# A nanobody against a Rhodococcus SCP2 domain-containing protein

Target sequence: MHVTNSTLAVATARLGALTGETPQAEGFRALGIAVRLVIDDSAHVVSLPPERSEAPDVTVALSSSDIVALADGDLGVVQALTQGRLGAQGPIFAAIGFAHVLTTL

Starting nanobody, numbered sequentially like the target: QVQLVESGGGLVQPGGSLRLSCAASGSTSNIIETGWYRQAPGEQRESVASMETNGRTNYADSVKGRFTISRDNAKNTVALQMNSLKPEDTAVYYCHAETVFRRGFYDYWGQGTQVTVSS

All structures and binding effects here are computed, so experiments could show something different.

## CDR2 and the target strand around V45

How is predicted binding affected by N58Y? It isn't, really. The binder's N58 only grazes target E54, and the larger tyrosine finds no lasting contact. Little is lost or gained, and the starting design remains the current lead.

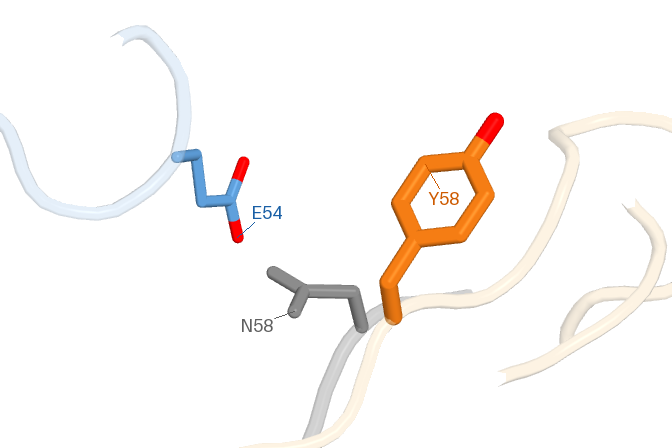
N58Y beside target E54, with the old side chain in gray, the new one in orange and the target in blue. The close-ups each come from a single predicted structure, whose polar contacts are dashed; the text goes by what most predictions agree on, which may be fewer bonds.

Does N54I/R103V improve predicted binding? No, it makes it far worse. In the current lead, N54 hydrogen-bonds to the backbone of target V45. The binder's R103, in CDR3, forms a salt bridge and a backbone hydrogen bond with target D40 and lies against A61 and R85 to G87. The mutant cannot be placed reliably on the target, and either swap could be responsible.

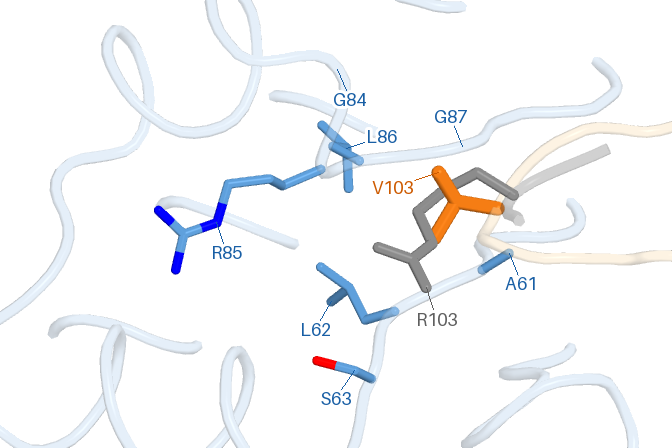
R103V with target A61 to S63 and G84 to G87.

Is the N54F mutant predicted to improve on the current lead? No, it is a large step backward. This swap alone leaves the complex without a trustworthy model. Phenylalanine is bulky and lacks the amide of asparagine, which suggests that the backbone of target V45 is better served by a compact polar partner.

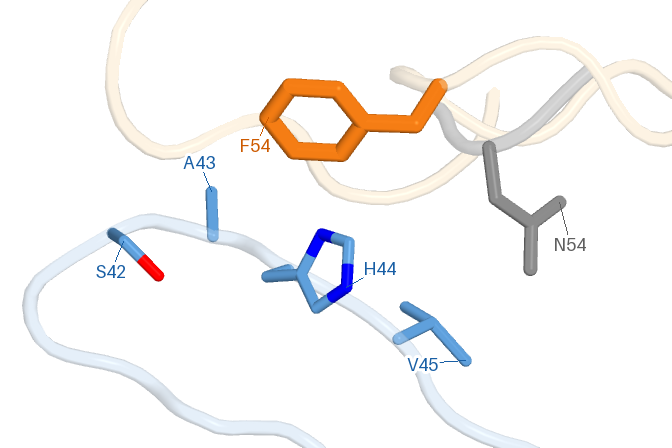
N54F with target S42, A43, H44 and V45.

Can you tell whether E52F improves the modelled affinity? It drops sharply. The binder's E52 forms a salt bridge with target R36, as do its E33 and E98. With phenylalanine here, no dependable binding arrangement emerges. The ring probably fits poorly in this acidic cluster, and it cannot replace the lost charge.

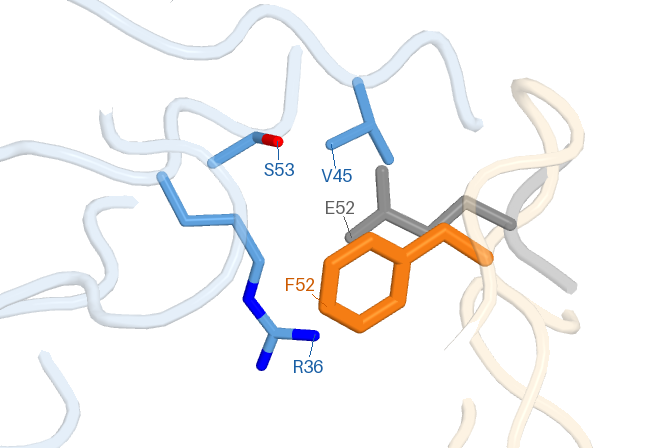
E52F with target R36, V45 and S53.

Does S29N/T53S/N54S/F105L weaken or strengthen the predicted grip? It weakens it. Binder position 29 still just brushes target A43, and serine at 53 keeps threonine's hydrogen bond to the A43 backbone. Serine at 54, however, loses the bond to target V45. In CDR3, F105 covers target V38, T59, A61 and Q89, whereas leucine reaches only T59 and Q89. The binder's R56 also loses its hydrogen bond to target S53. The smaller side chains at 54 and 105 are plausible causes, though neither is tested alone here.

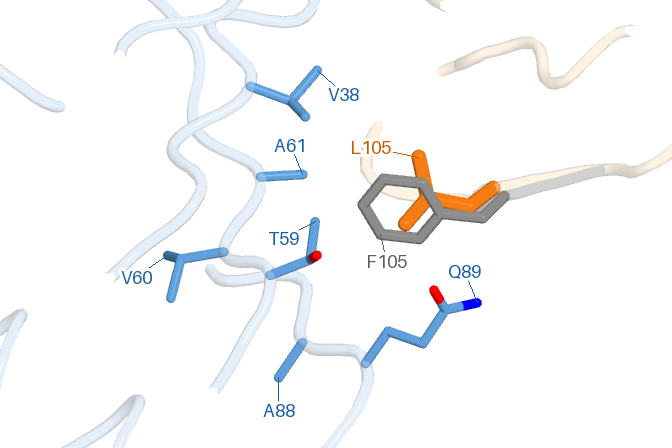
F105L with target V38, T59, V60, A61, A88 and Q89.

## CDR1 and the surface around target A43

Does I32V/R102N reduce predicted binding? No, it increases it. The binder's I32 rests on target V38, A43 and V45, while the shorter valine keeps only A43. Position 102 in CDR3 skims target D40 before and after, and binder R56 loses its hydrogen bond to target S53. These contacts do not explain the gain. Both swaps carry forward in the new current lead.

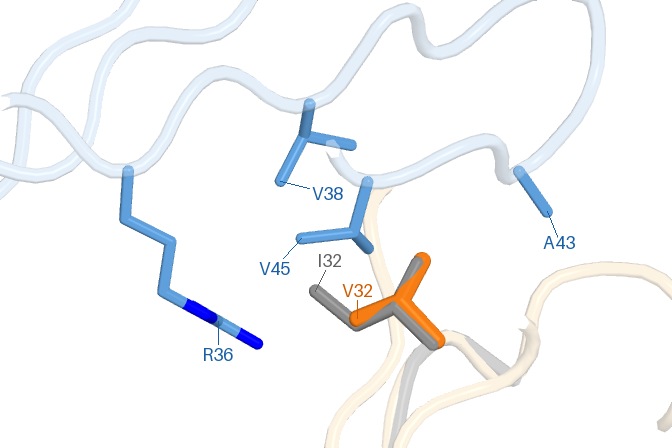
I32V with target R36, V38, A43 and V45.

How does T34V/T53S/N58Y/G104K affect modelled binding? Positively. Serine at binder position 53 preserves the hydrogen bond to the backbone of target A43. Y58 now hydrogen-bonds to the backbone of target S53 and lies against that residue and E54. Binder positions 34 and 104 make no persistent contact before or after, while F105 trades target A88 for V38.

Tyrosine offers both a broad ring and a hydroxyl, which may suit this polar target loop. Yet N58Y alone was neutral in the starting design, so any benefit seems to depend on its surroundings. All four swaps join the current lead.

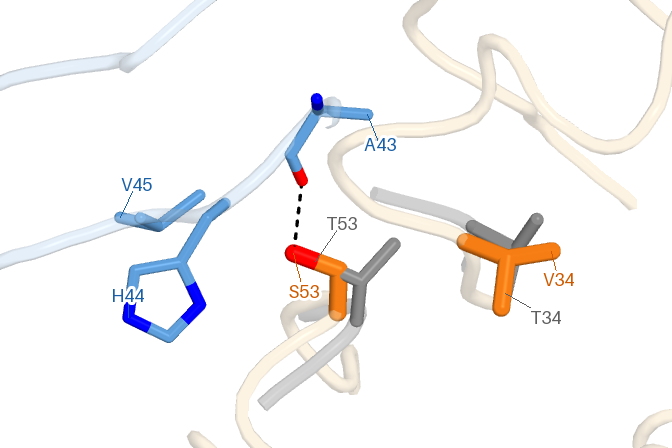
T53S and T34V with target A43, H44 and V45.

Does S29M/N30V/E98Y/R103K improve predicted binding? No, it makes it worse. Binder M29 loses a faint touch on target A43, while V30 settles against it. Y98 leans on target R36 but cannot form glutamate's salt bridge. K103 keeps the salt bridge to target D40, yet loses the backbone hydrogen bond there and arginine's links to L62, S63, D66 and G87.

Binder F105 regains target A88, but V32 leaves A43, and V100 leaves V38 and D40. With losses this widespread, no single swap can be blamed.

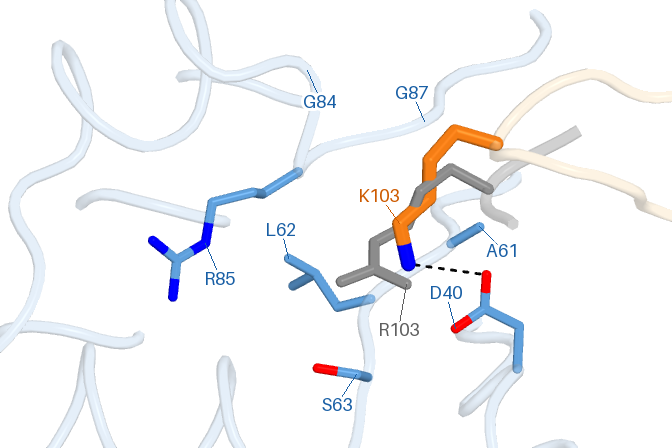
R103K with target D40, A61 to S63, G84, R85 and G87.

Is I31F/S53V/Y58R/R103P expected to be an improvement on the current lead? No, it is a major step backward. Binder F31 makes no stable contact, and V53 touches target A43 without serine's hydrogen bond. R58 scarcely reaches target S53. P103 retains none of arginine's contacts and meets only target G84.

Binder N102 picks up hydrogen bonds to target D40 and the A61 backbone, but V32 and V100 lose their packing. Proline has no backbone NH and restricts the chain, so it may reshape CDR3, although the CDR2 losses could matter as much.

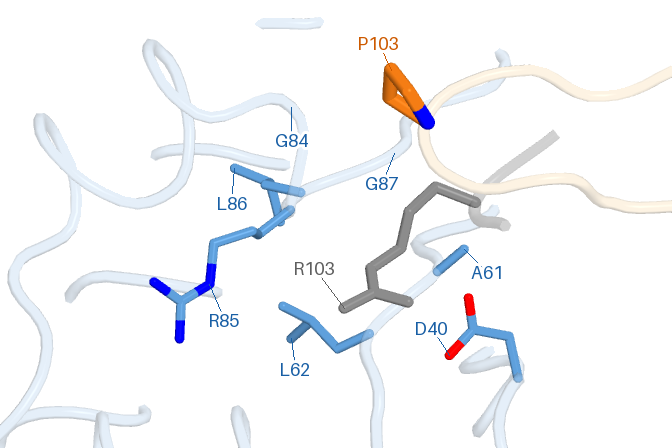
R103P with target D40, A61, L62 and G84 to G87.

## CDR3 and the patch around target D40

Would you say T99V improves the computed affinity? Yes, it improves. Neither threonine nor valine at this binder position holds a contact with the target. Nearby, F105 shifts from target V38 onto G87 and A88, and R103 gives up its salt bridge to target D66. Valine has threonine's branched shape without the hydroxyl, so the gain may come indirectly from how CDR3 sits. T99V enters the current lead.

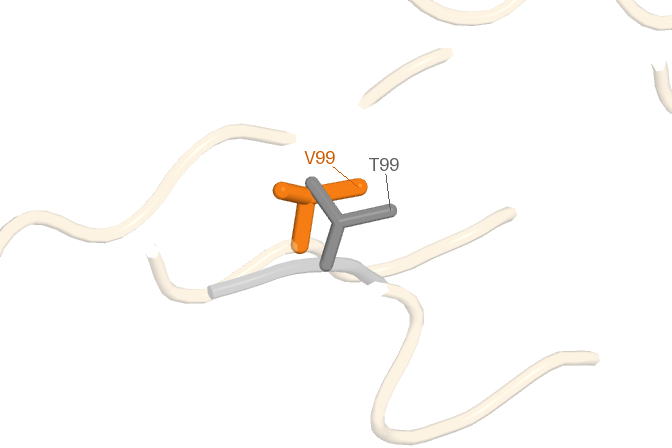
T99V, with no target residue close enough to be drawn.

Does F101Y/R103A weaken or strengthen the modelled grip? Neither, it is essentially unchanged. Binder Y101 only brushes target M1 and D40. A103 loses the salt bridge to D40 and much of arginine's packing, but keeps the backbone hydrogen bond to D40 and still meets target R85 and L86. The backbone at 103 may therefore matter more than the charge. The current lead stays as it is.

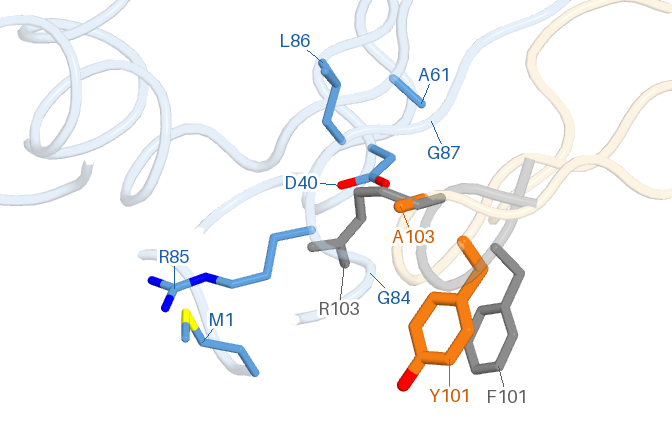
R103A and F101Y with target M1, D40, A61 and G84 to G87.

Does V32A reduce predicted binding? No, binding holds. The binder's valine sits against target A43, while alanine makes only glancing contact with R36, V38, A43 and V45. Bulk at this CDR1 position appears to contribute little. Without a gain, V32 is retained.

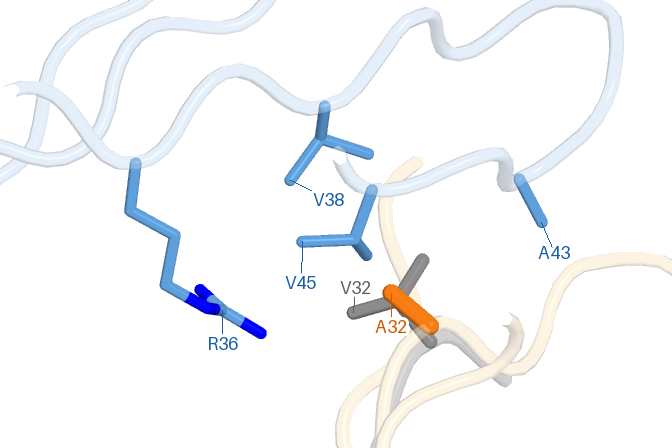
V32A with target R36, V38, A43 and V45.

## The target surface from R36 to Q89

How is computed binding affected by N54D/Y58R/F101L/F105Y? Negatively. Binder D54 loses the hydrogen bond to the backbone of target V45, perhaps because aspartate lacks asparagine's side-chain donor. R58 keeps the bond to the backbone of target S53 but brings positive charge close to target R36. Binder E33 loses its salt bridge to that arginine, and E52 comes off target V45.

CDR3 looks less disturbed. Binder L101 still skims target D40, and R103 regains D66. Y105 keeps the ring's packing and adds hydrogen bonds to the backbone of target T59 and A61. This points toward the CDR2 swaps as the cost, without proving it.

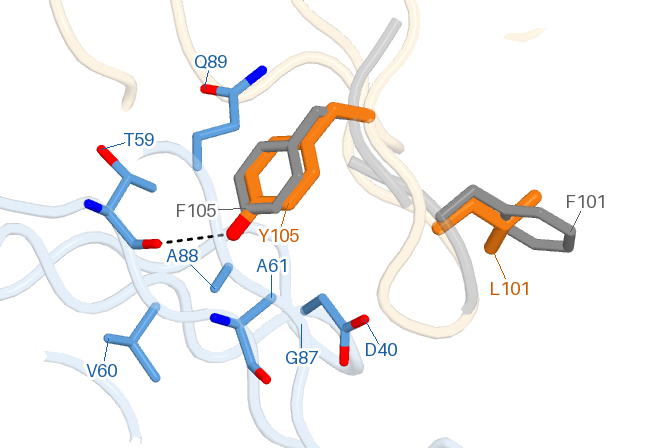
F105Y and F101L with target D40, T59 to A61 and G87 to Q89.

Does F105I improve predicted binding? No, it makes it worse. The binder's phenylalanine spans target T59, A61, G87, A88 and Q89, whereas isoleucine reaches only Q89. Binder R56 also slips off target S53. New contacts from V100 to target A43, and from R103 to target S63 and D66, do not compensate. Both side chains at 105 are hydrophobic, so the flat, broad ring is probably what suits these strands.

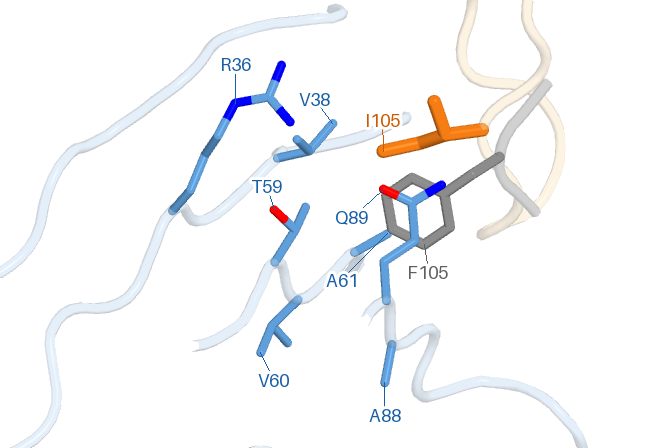
F105I with target R36, V38, T59 to A61, A88 and Q89.

Is E33K/Y58W/R103E/F105V predicted to be an improvement on the current lead? No, it falls far behind. No credible complex is found, so any explanation rests on the old contacts. Binder K33 would put a positive charge by target R36, and E103 a negative one by target D40, turning attraction into likely repulsion. V105 removes the ring, and W58 removes tyrosine's hydroxyl. Their separate costs are unknown.

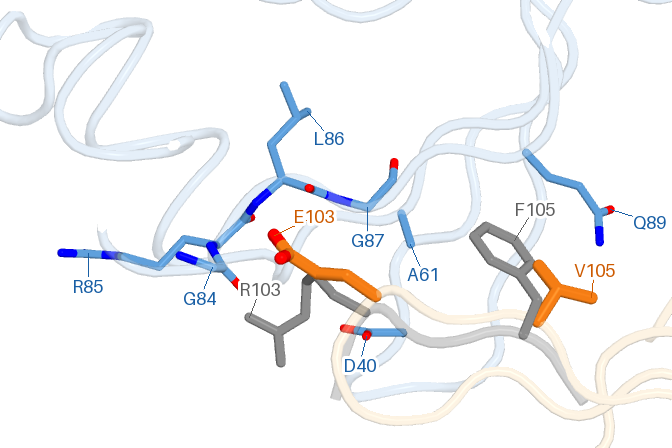
R103E and F105V, laid onto the earlier design's pose, with target D40, A61, G84 to G87 and Q89.

## The binder loops beside target V38 and D40

Can you tell whether V32M/S53M/N54L/N102H improves the predicted affinity? It drops steeply. Binder M32 extends over target V38, D40 and A43, and H102 gains a backbone hydrogen bond to D40. But M53 and L54 lose the hydrogen bonds to the backbone of target A43 and V45, with L54 resting on H44 instead.

Binder E52 also loses its salt bridge to target R36, R56 leaves target S53, and binder D61 comes near the like-charged target E54. The added hydrophobic contact seems a poor exchange for CDR2's polar attachments.

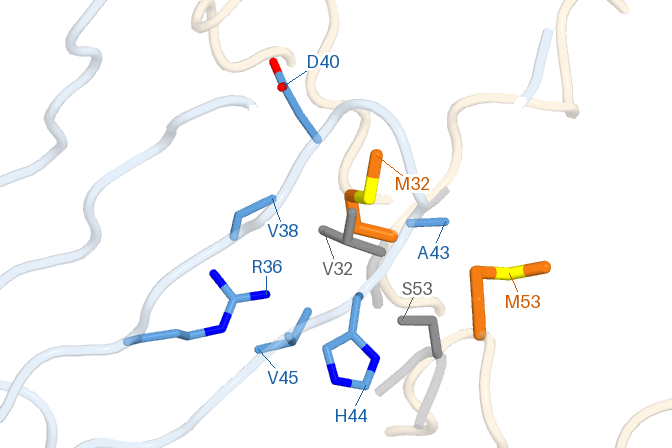
V32M and S53M with target R36, V38, D40 and A43 to V45.

Does F101Y weaken or strengthen the expected grip? Neither, it stays about the same. Both rings merely graze target D40, and the added hydroxyl finds no steady partner. The swap is not kept. Its neutrality also suggests that it was not masking a large penalty from R103A earlier.

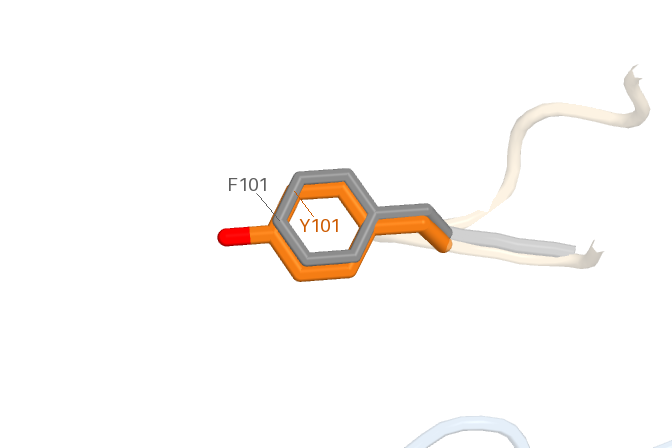
F101Y, with no target residue near enough to be shown.

Does V100K/F101Y/R103I/F105Y reduce predicted binding? Yes, greatly, and the mutant has no reliable placement on the target. Binder K100 puts a long, charged side chain where valine fits against target V38 and D40. I103 puts a branched one where the backbone bonds to D40. Either might disrupt CDR3, but neither is isolated. F101Y is neutral alone, and Y105 kept its packing in an earlier mutant.

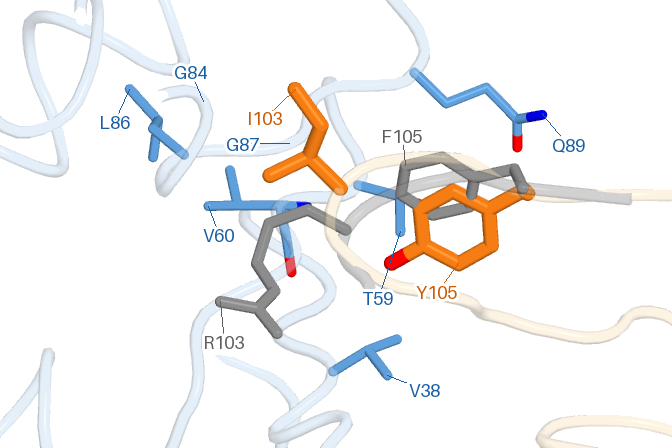
R103I and F105Y, laid onto the earlier design's pose, with target V38, T59, V60, G84, L86, G87 and Q89.

## The whole interface

The best design carries I32V/T34V/T53S/N58Y/T99V/R102N/G104K. It is predicted to bind far better than the start, with a confidently modelled interface.

Final sequence: QVQLVESGGGLVQPGGSLRLSCAASGSTSNIVEVGWYRQAPGEQRESVASMESNGRTYYADSVKGRFTISRDNAKNTVALQMNSLKPEDTAVYYCHAEVVFNRKFYDYWGQGTQVTVSS

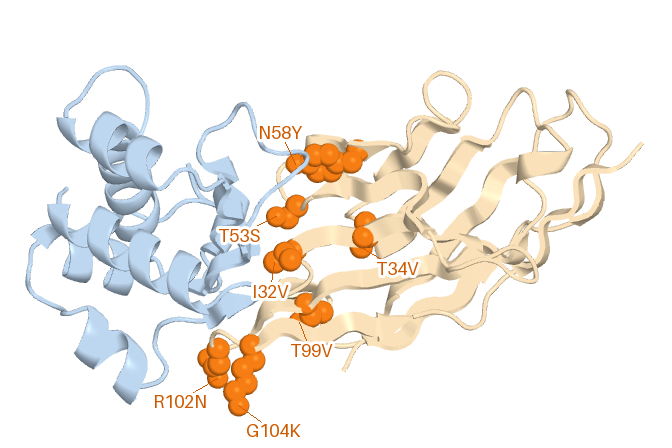
The final complex, with the target in pale blue, the binder in pale orange and the side chains that differ from the start as orange spheres.

The predictions favor acidic side chains at binder positions 33, 52 and 98 around target R36, with the clearest evidence for E52. In CDR2, they favor a small hydroxyl side chain at 53 and asparagine at 54, bonding to the backbone of target A43 and V45. Binder R56 and Y58 complete this side by engaging target S47, S53 and E54.

In CDR3, the favored pattern is a compact hydrophobic residue at 100 against target V38 and D40, a backbone hydrogen bond from 103 to D40, and an aromatic ring at 105 across target T59, A61 and G87 to Q89. Arginine suits 103, though alanine is tolerated. Valine at 99 helps without a direct contact, position 32 can be small, and 101 accepts either phenylalanine or tyrosine.

The predictions argue against bulky hydrophobic residues at 52 or 54 and an aliphatic replacement for the ring at 105. On weaker evidence from combined swaps, they also discourage proline or β-branched residues at 103, and like charges beside target R36 or D40.